User: I have a nanobody design against a post-transcriptional regulator from Halobacillus dabanensis, possibly just one domain of it.

Target: MDRNTLAYYLEDLWSKGFKLSDEDVQFIYFGKNSTNATEWKTIIALRMTLKIQKSFDPSFFISVLEYVSSPHIKQKRQAYEAIESRLSIAETTNH

Starting nanobody: QVQLVESGGSLVQPGGSLRLSCAASGRTFSDYTMGWFRQAPGKEREFVAAISRTGLGTNYADSAKGRFTLSRDNTKNTVYLQMNSLKPDDTAVYYCAASSDFYLNEERFRGDYWGQGTQVTVSS

Predicted complex (target, then binder):
């Protein structure tokens, strides 16, 4: 079993008490398949959603996934930096 | 810079339909989350709907759910709001907005760029 799979990550979240509904899981796979995202990009989008929103927010998740699924993002560090820089800009925008 | 131009606003009878368009100038339209807002006279601007960059994610205000459909065509740099079953309470100036961040929800949608608005009037 590949430990870098989305399925493994979801099982790990579940074992740690993070409760995702069946509908949430279905939406995560829908997003991955529709964006042609890799497993690790999907995991990053989900992880950042949970970190920032403190819960699974489908609209936020899909917005982030669409962004990081771009083929020019080739490394995990790039994905995290890209997401964080846009969040920083949003938080510091003066109007 | 992005410039947004709404069109399609009209006078329509209750129960009717309209399709609003928002044309964007610029080559980076696909980088933006897009939204529609409306403002009736004497009221605060109200969120209607938002759509993610590729259109996979949407969020609708309760007043719009089931009646309005938001879509986008990134090859034409255009966002569409299909409005069905229109009611007098839908009378407002409708504004298109663009945001460079990830939020689709009303409280967090940051309107970085706005159009001038298009008037929708629903009256018998």
């Amino acid at each position: 079993m590949d430990r870098n799979t989305l399925a493994y990550y979801l099982e790990d979240l579940w074992s740690k008490g993070f409760k995702l509904s069946d509908e949430d899981v279905q939406f995560i796979y829908f997003g991955k398949n529709s964006t042609n995202a890799t497993e690790w990009k999907t995991i990053i989008a989900l992880r950042m959603t949970l970190k920032i929103q403190k819960s699974f927010d489908p609209s936020f998740f899909i917005s982030v996934l669409e962004y990081v699924s771009s083929p020019h993002i080739k490394q995990k560090r790039q994905a995290y930096e890209a997401i964080e820089s846009r969040l920083s800009i949003a938080e510091t925008t003066n109007h | 810079q992005v410039q947004l131009v709404e069109s399609g606003g009209s006078l329509v009878q209750p129960g009717g339909s309209l399709r609003l368009s928002c044309a964007a100038s610029g080559r980076t339209f696909s980088d933006y989350t897009m939204g529609w807002f409306r403002q009736a006279p004497g009221k605060e601007r109200e969120f209607v709907a938002a759509i993610s960059r590729t259109g996979l994610g949407t969020n609708y205000a309760d007043s719009a759910k089931g009646r309005f459909t938001l879509s986008r065509d990134n090859t034409k740099n255009t966002v569409y709001l299909q409005m069905n079953s229109l009611k007098p309470d839908d009378t407002a100036v409708y504004y298109c907005a663009a945001s460079s961040d990830f939020y689709l929800n009303e409280e967090r949608f940051r309107g970085d760029y706005w159009g001038q608005g298009t008037q929708v009037t629903v009256s018998s």

How does it sit?

Reply: Every structure and binding effect here is a computed prediction and may be mistaken. Numbering runs sequentially along each chain, with no antibody scheme.

The nanobody lies against a largely helical surface. In CDR2, S52, R53, T54 and L56 all hydrogen-bond to target E66. In CDR3, F102 sits among the target's hydrophobic side chains, Y103 and L104 rest on target F60 and S59, and the backbone of S100 bonds to target R86.

User: Binder G57 only grazes target I62 and E66. What is your verdict on G57E: a help, a hindrance or neither for binding?

Reply: A predicted hindrance, so the starting design remains the current lead. The variant has no reliable pose to inspect, though a new negative charge near target E66 could be unwelcome.

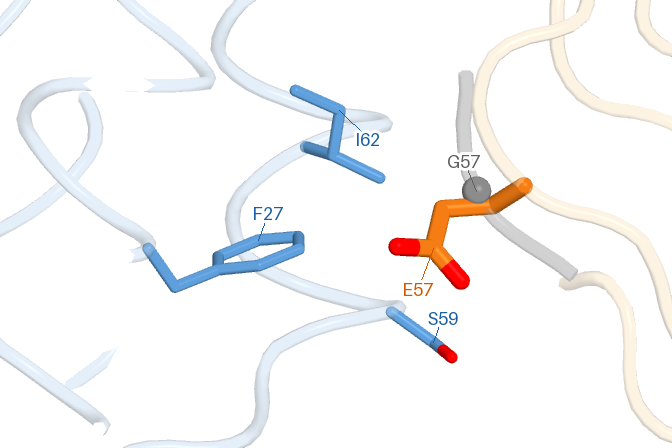
G57E near target F27, S59 and I62, with the old side chain gray, the new one orange and target residues blue. In every panel, a dashed line is a polar contact in that particular model; a bond that most other predictions lack is treated as absent in the text.

User: In CDR3, D101 just brushes target R86. If I introduce D101P, does binding go down?

Reply: Yes, it is predicted to drop. The model cannot place this variant with confidence. Proline restricts the backbone and removes its NH, which may not suit this loop.

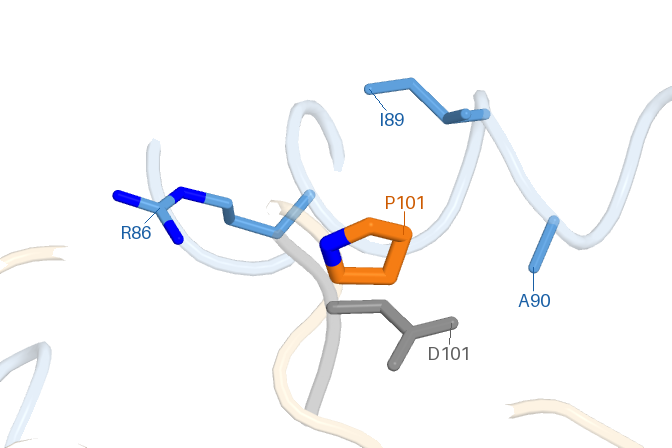
D101P with target R86, I89 and A90.

User: Binder F102 touches target F60, S63, V64, Y67, I83, R86 and L87, and its backbone bonds to S63. Would F102L be a gain or a loss?

Reply: A large predicted gain, and this becomes the current lead. Leucine keeps the bond to target S63 and packs against just V64, Y67 and R86, while a backbone-to-backbone hydrogen bond forms with R86. The smaller side chain probably lets the loop settle where the main chains can pair.

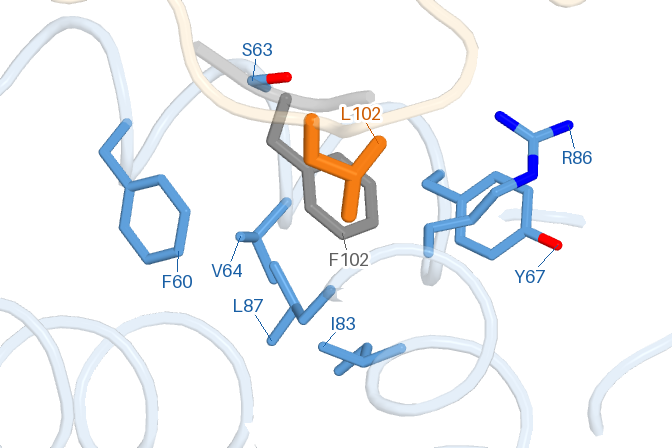
F102L among target F60, S63, V64, Y67, I83, R86 and L87.

User: Binder L56 rests on target S34 and E66, with a backbone bond to E66. Rank L56P against the current lead: which binds more strongly?

Reply: The current lead, by a wide predicted margin. Proline lies against target I62 and E66, but the S34 contact and the backbone bond are gone. It has no NH to offer the carboxylate, a likely cause.

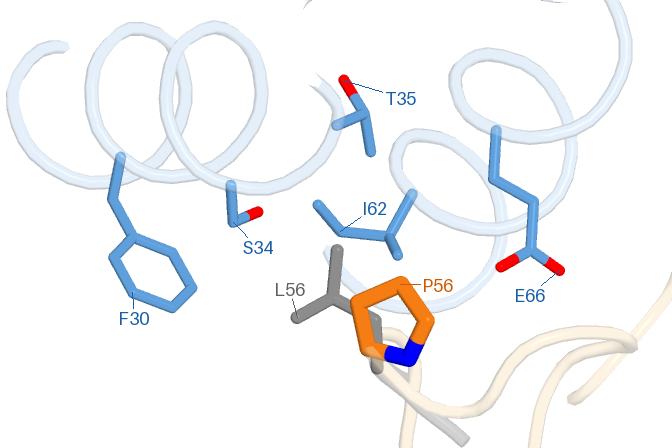
L56P with target F30, S34, T35, I62 and E66.

User: Binder R53 bonds to target E66 through its backbone, leans on Y67 and sits near the like-charged R86. Does R53F help, hinder or do neither?

Reply: It hinders, in the prediction. Phenylalanine keeps the backbone bond, packs against target S63 and Y67, and removes the like-charge pairing. That all sounds favorable, so the contacts leave the loss unexplained.

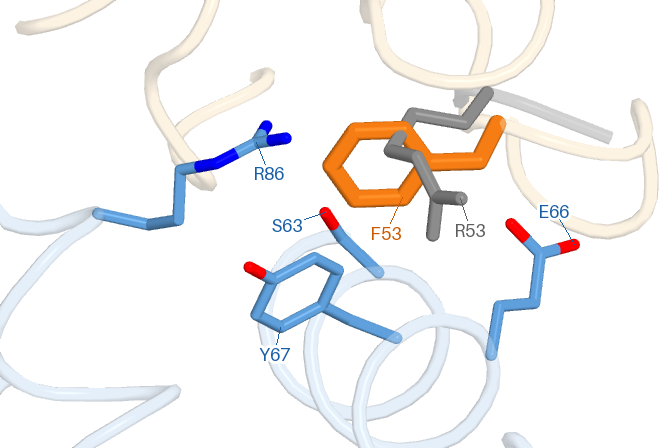
R53F beside target S63, E66, Y67 and R86.

User: Binder S100 has only its backbone bond to target R86. Does binding fall with S100W?

Reply: No, it is predicted to rise, and S100W joins the current lead. Tryptophan keeps the bond and also packs against target R86, plausibly because a broad aromatic ring pairs well with arginine. Elsewhere, binder R108 gains a hydrogen bond to the backbone of target I52.

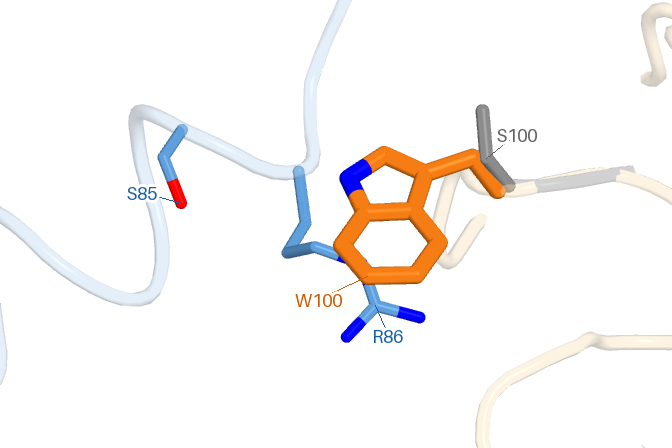
S100W next to target S85 and R86.

User: Binder T58 skims target S59, D101 now touches and hydrogen-bonds to target S88, and L104 rests on target S59 and S63. Is T58S/D101L/L104V a gain or a loss?

Reply: A predicted gain, and all three edits enter the current lead. Binder S58 makes a backbone bond to target S59, V104 touches only S59, and L101 trades hydrogen bonds for packing along target R86, L87 and S88. Binder L102 and Y103 also gain contacts with target L87, the latter a bond to its backbone. Closer packing there may be the benefit, but this round cannot credit any single edit.

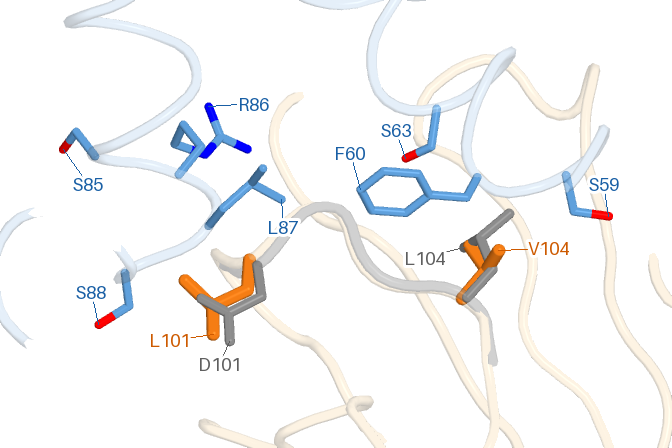
D101L and L104V with target S59, F60, S63, S85, R86, L87 and S88.

User: Binder W100 lies against target R86 and bonds to it through the backbone. Which binds more strongly, W100D or the current lead?

Reply: The current lead is predicted to be far stronger. Aspartate keeps the backbone bond but loses the packing, and no salt bridge to target R86 appears. Binder Y103 also loses its bond to target L87. Covering this arginine seems to matter more than offering it an opposite charge.

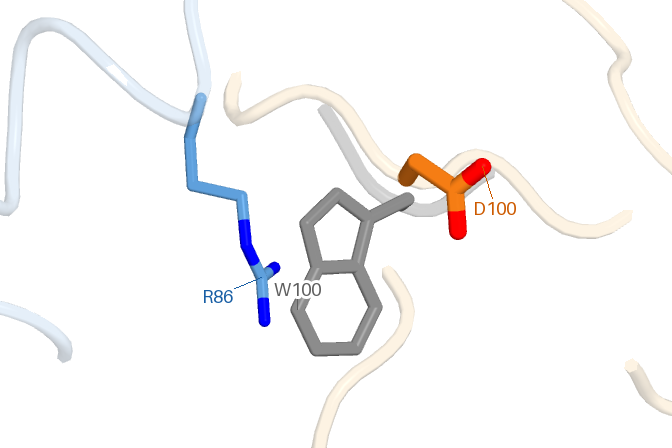
W100D beside target R86.

User: Binder L101 packs along target R86, L87 and S88. What is the verdict on L101D?

Reply: A hindrance, as modelled. Aspartate recovers its hydrogen bonds to target S88 but no longer packs on R86. Binder Y103 picks up target I52, yet it loses its bond to target L87, L102 loses L87 too, and R53 leaves target Y67. This reversal isolates leucine's contribution, which is probably to seat the neighboring residues as well as itself.

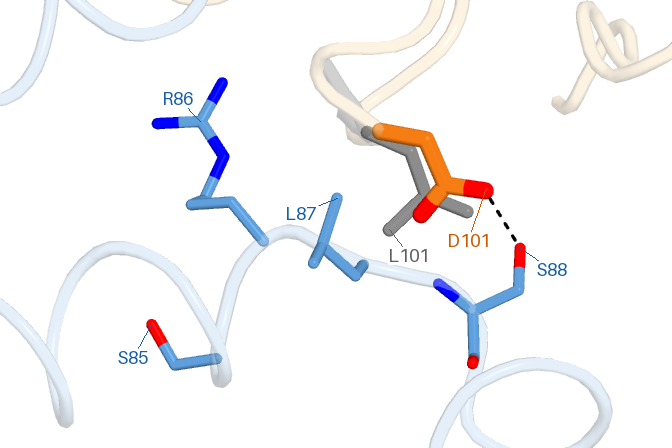
L101D with target S85, R86, L87 and S88.

User: Binder L101 covers target R86 to S88, L102 touches target V64, Y67, R86 and L87, and Y103 touches target F60 and L87. Does binding go down with L101W/L102R/Y103D?

Reply: Yes, it is predicted to drop sharply, and no trustworthy pose emerges. Two charges entering a mostly hydrophobic patch could be responsible, though the three edits cannot be separated.

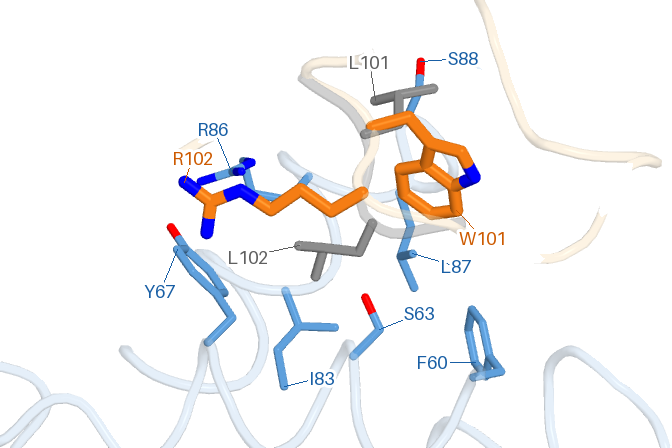
L102R and L101W, laid onto the earlier design's pose, with target F60, S63, Y67, I83, R86, L87 and S88.

User: Binder S52 touches target S63 and hydrogen-bonds to E66. Would S52A be a gain or a loss?

Reply: A predicted loss. Alanine still touches target S63, but the bond to E66 goes with the hydroxyl, and binder L56 loses its backbone bond to E66 as well. The serine seems to help organize the loop around that glutamate.

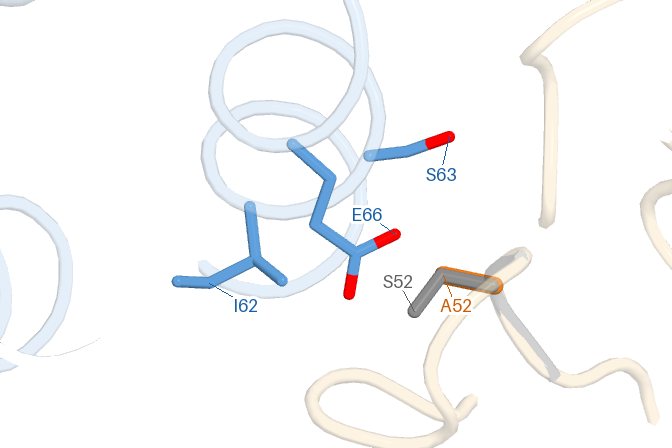
S52A near target I62, S63 and E66.

User: Binder S52 bonds to target E66, Y103 packs on target F60 and L87 and bonds to the L87 backbone, and R110 hardly reaches target S88. How does S52N/Y103F/R110K rank against the current lead?

Reply: Far below it in predicted binding. Binder N52 bonds to target S63 and E66, F103 packs on target I52, F60 and L87 without the hydrogen bond, and K110 meets target I89. Meanwhile binder R53, T54 and L56 all lose their backbone bonds to target E66. The bulkier asparagine may displace the loop, but no edit is isolated.

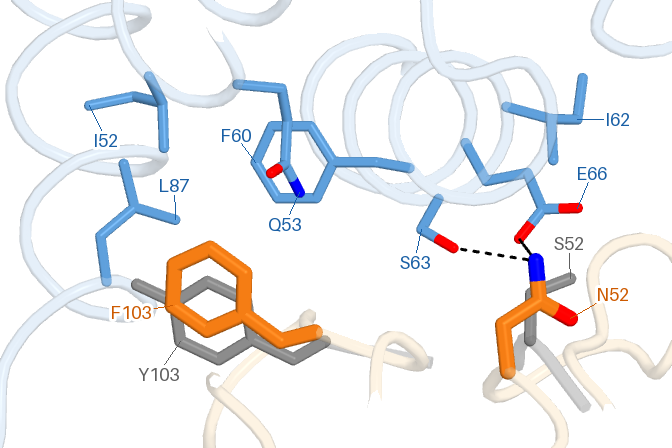
Y103F and S52N with target I52, Q53, F60, I62, S63, E66 and L87.

User: Binder S58 has a backbone bond to target S59. Is S58T a help, a hindrance or neither?

Reply: Neither, really: predicted binding is about the same, and the current lead keeps serine. Threonine only skims target S59, so that bond appears to be worth little, and T58S probably added little earlier.

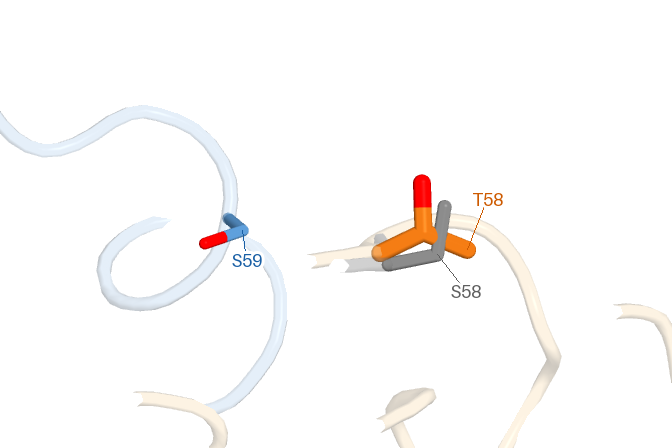
S58T beside target S59.

User: Binder R53 still has its backbone bond to target E66 and lies on Y67, near R86. If I introduce R53K, does binding go down?

Reply: Yes, in the prediction it drops. Lysine keeps the backbone bond but loses target Y67. Phenylalanine touched Y67 and also fell short, so arginine's combination of a flat end group and positive charge may be what suits this spot.

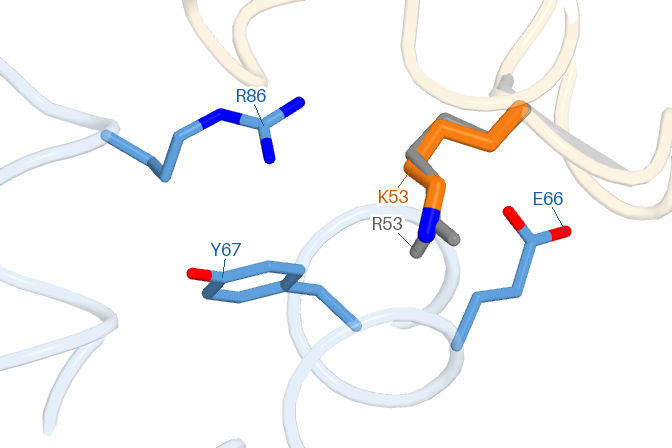
R53K with target E66, Y67 and R86.

User: Binder L56 touches target S34 and E66, N59 grazes target S59, and Y103 rests on target F60 and L87. Is L56F/N59R/Y103E a gain or a loss?

Reply: A large predicted loss, with no dependable pose. A carboxylate looks ill suited to target F60 and L87, but either of the other edits could also be responsible.

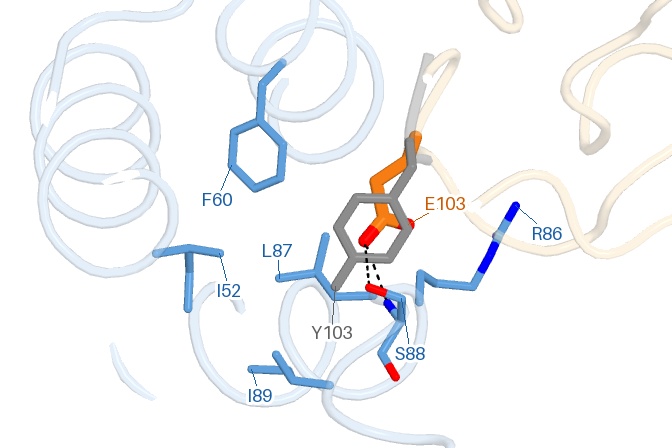
Y103E with target I52, F60, R86, L87, S88 and I89.

User: Back at binder S52, which touches target S63 and bonds to E66, how does S52E rank against the current lead?

Reply: The current lead is expected to bind far more strongly. The variant cannot be placed confidently. Glutamate would put a longer, negative side chain beside target E66, so both crowding and repulsion are plausible.

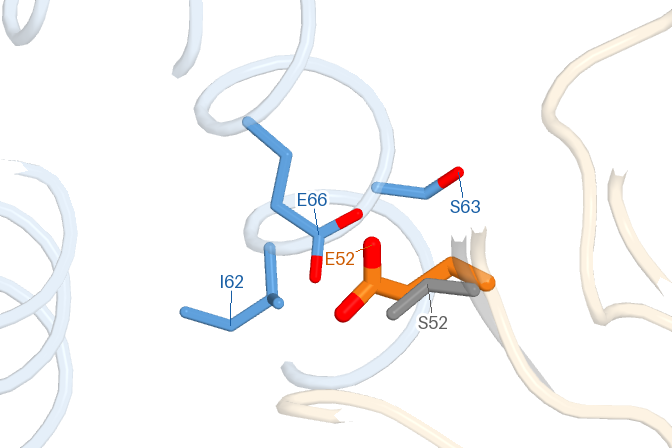
S52E, laid onto the earlier design's pose, near target I62, S63 and E66.

User: Binder R108 hydrogen-bonds to the backbone of target I52. What is your verdict on R108S?

Reply: A predicted hindrance. Serine makes no lasting contact with the target, and binder R53 loses its packing on target Y67. Arginine's reach probably supplies an anchor that a short side chain cannot.

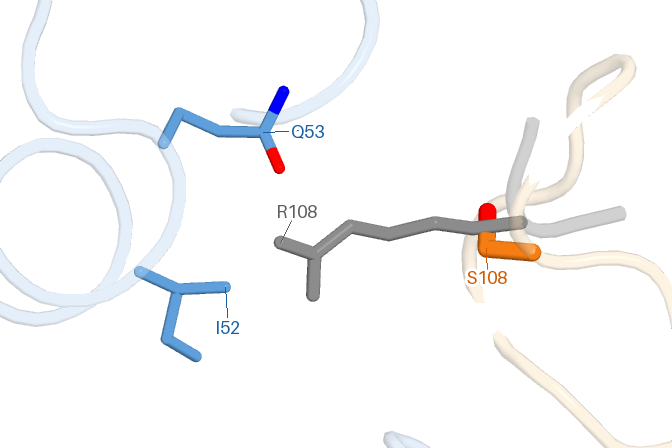
R108S with target I52 and Q53.

User: Binder W100, L101 and L102 all pack on target R86, and L102 also meets target V64, Y67 and L87. Does W100A/L101Q/L102R lower binding?

Reply: Yes, steeply in the prediction, and the pose is uncertain. Three hydrophobic side chains go at once and a positive charge arrives near target R86. Any of those changes could contribute.

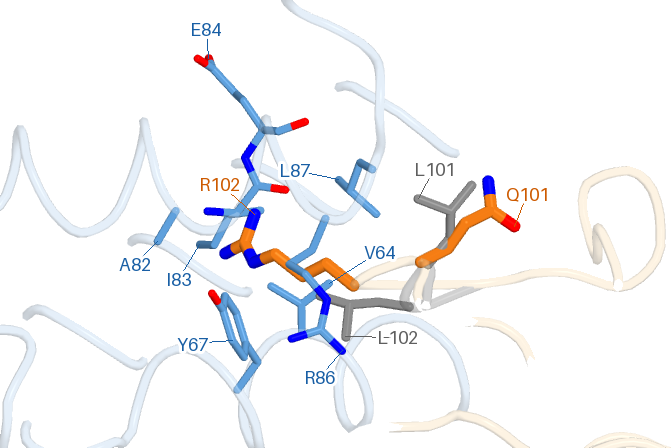
L102R and L101Q, laid onto the earlier design's pose, with target V64, Y67, A82, I83, E84, R86 and L87.

User: Binder G57 lightly touches target I62 and E66, W100 covers target R86, and V104 rests on target S59. Would G57L/W100D/V104M be a gain or a loss?

Reply: A predicted loss. Binder L57 packs on target F27, P58, S59 and I62, and M104 reaches target S59 and S63. However, D100 keeps only its backbone bond to target R86, and binder L56 loses its bond to target E66. W100D alone fared far worse, so the other edits may partly compensate, though neither is tested by itself.

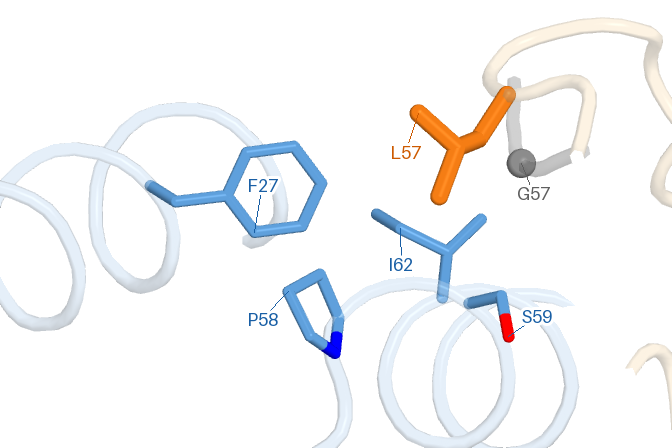
G57L against target F27, P58, S59 and I62.

User: Which design comes out best overall, and what does this target want?

Reply: The best is the current lead, carrying T58S/S100W/D101L/F102L/L104V. It is predicted to bind far better than the start, with a confidently modelled interface.

Final nanobody: QVQLVESGGSLVQPGGSLRLSCAASGRTFSDYTMGWFRQAPGKEREFVAAISRTGLGSNYADSAKGRFTLSRDNTKNTVYLQMNSLKPDDTAVYYCAASWLLYVNEERFRGDYWGQGTQVTVSS

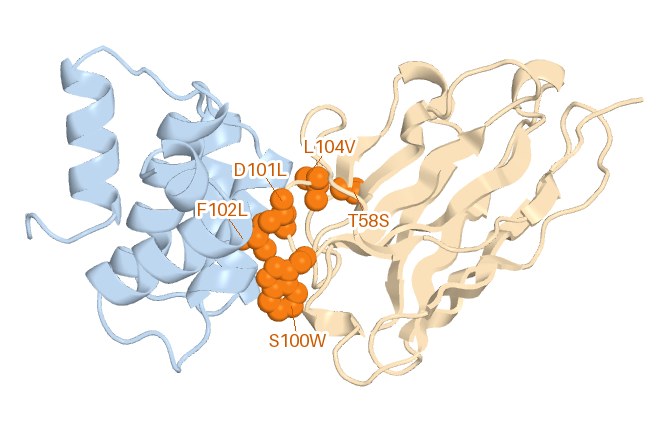
The whole final complex, with the target pale blue, the binder pale orange and side chains that differ from the start as orange spheres.

The predictions favor two main anchors. One is target E66, held by hydrogen bonds from binder S52, R53, T54 and L56. Position 52 suits a small hydroxyl, 53 prefers arginine to lysine or phenylalanine, and 56 appears to need a backbone NH.

The other is target R86 and L87, with nearby F60, V64 and Y67. Here the predictions favor tryptophan at binder position 100 and leucines at 101 and 102, where fit seems to count for more than size. Binder Y103 packs and bonds in this patch, though it is never edited alone, and R108 adds a long reach to the backbone of target I52. Position 58 accepts serine or threonine.

The predictions argue against proline at binder 56 or 101, glutamate at 52 or 57, and aspartate in place of the packing at 100 or 101. Charges at 102 or 103 also look risky, although they appear only in combined edits.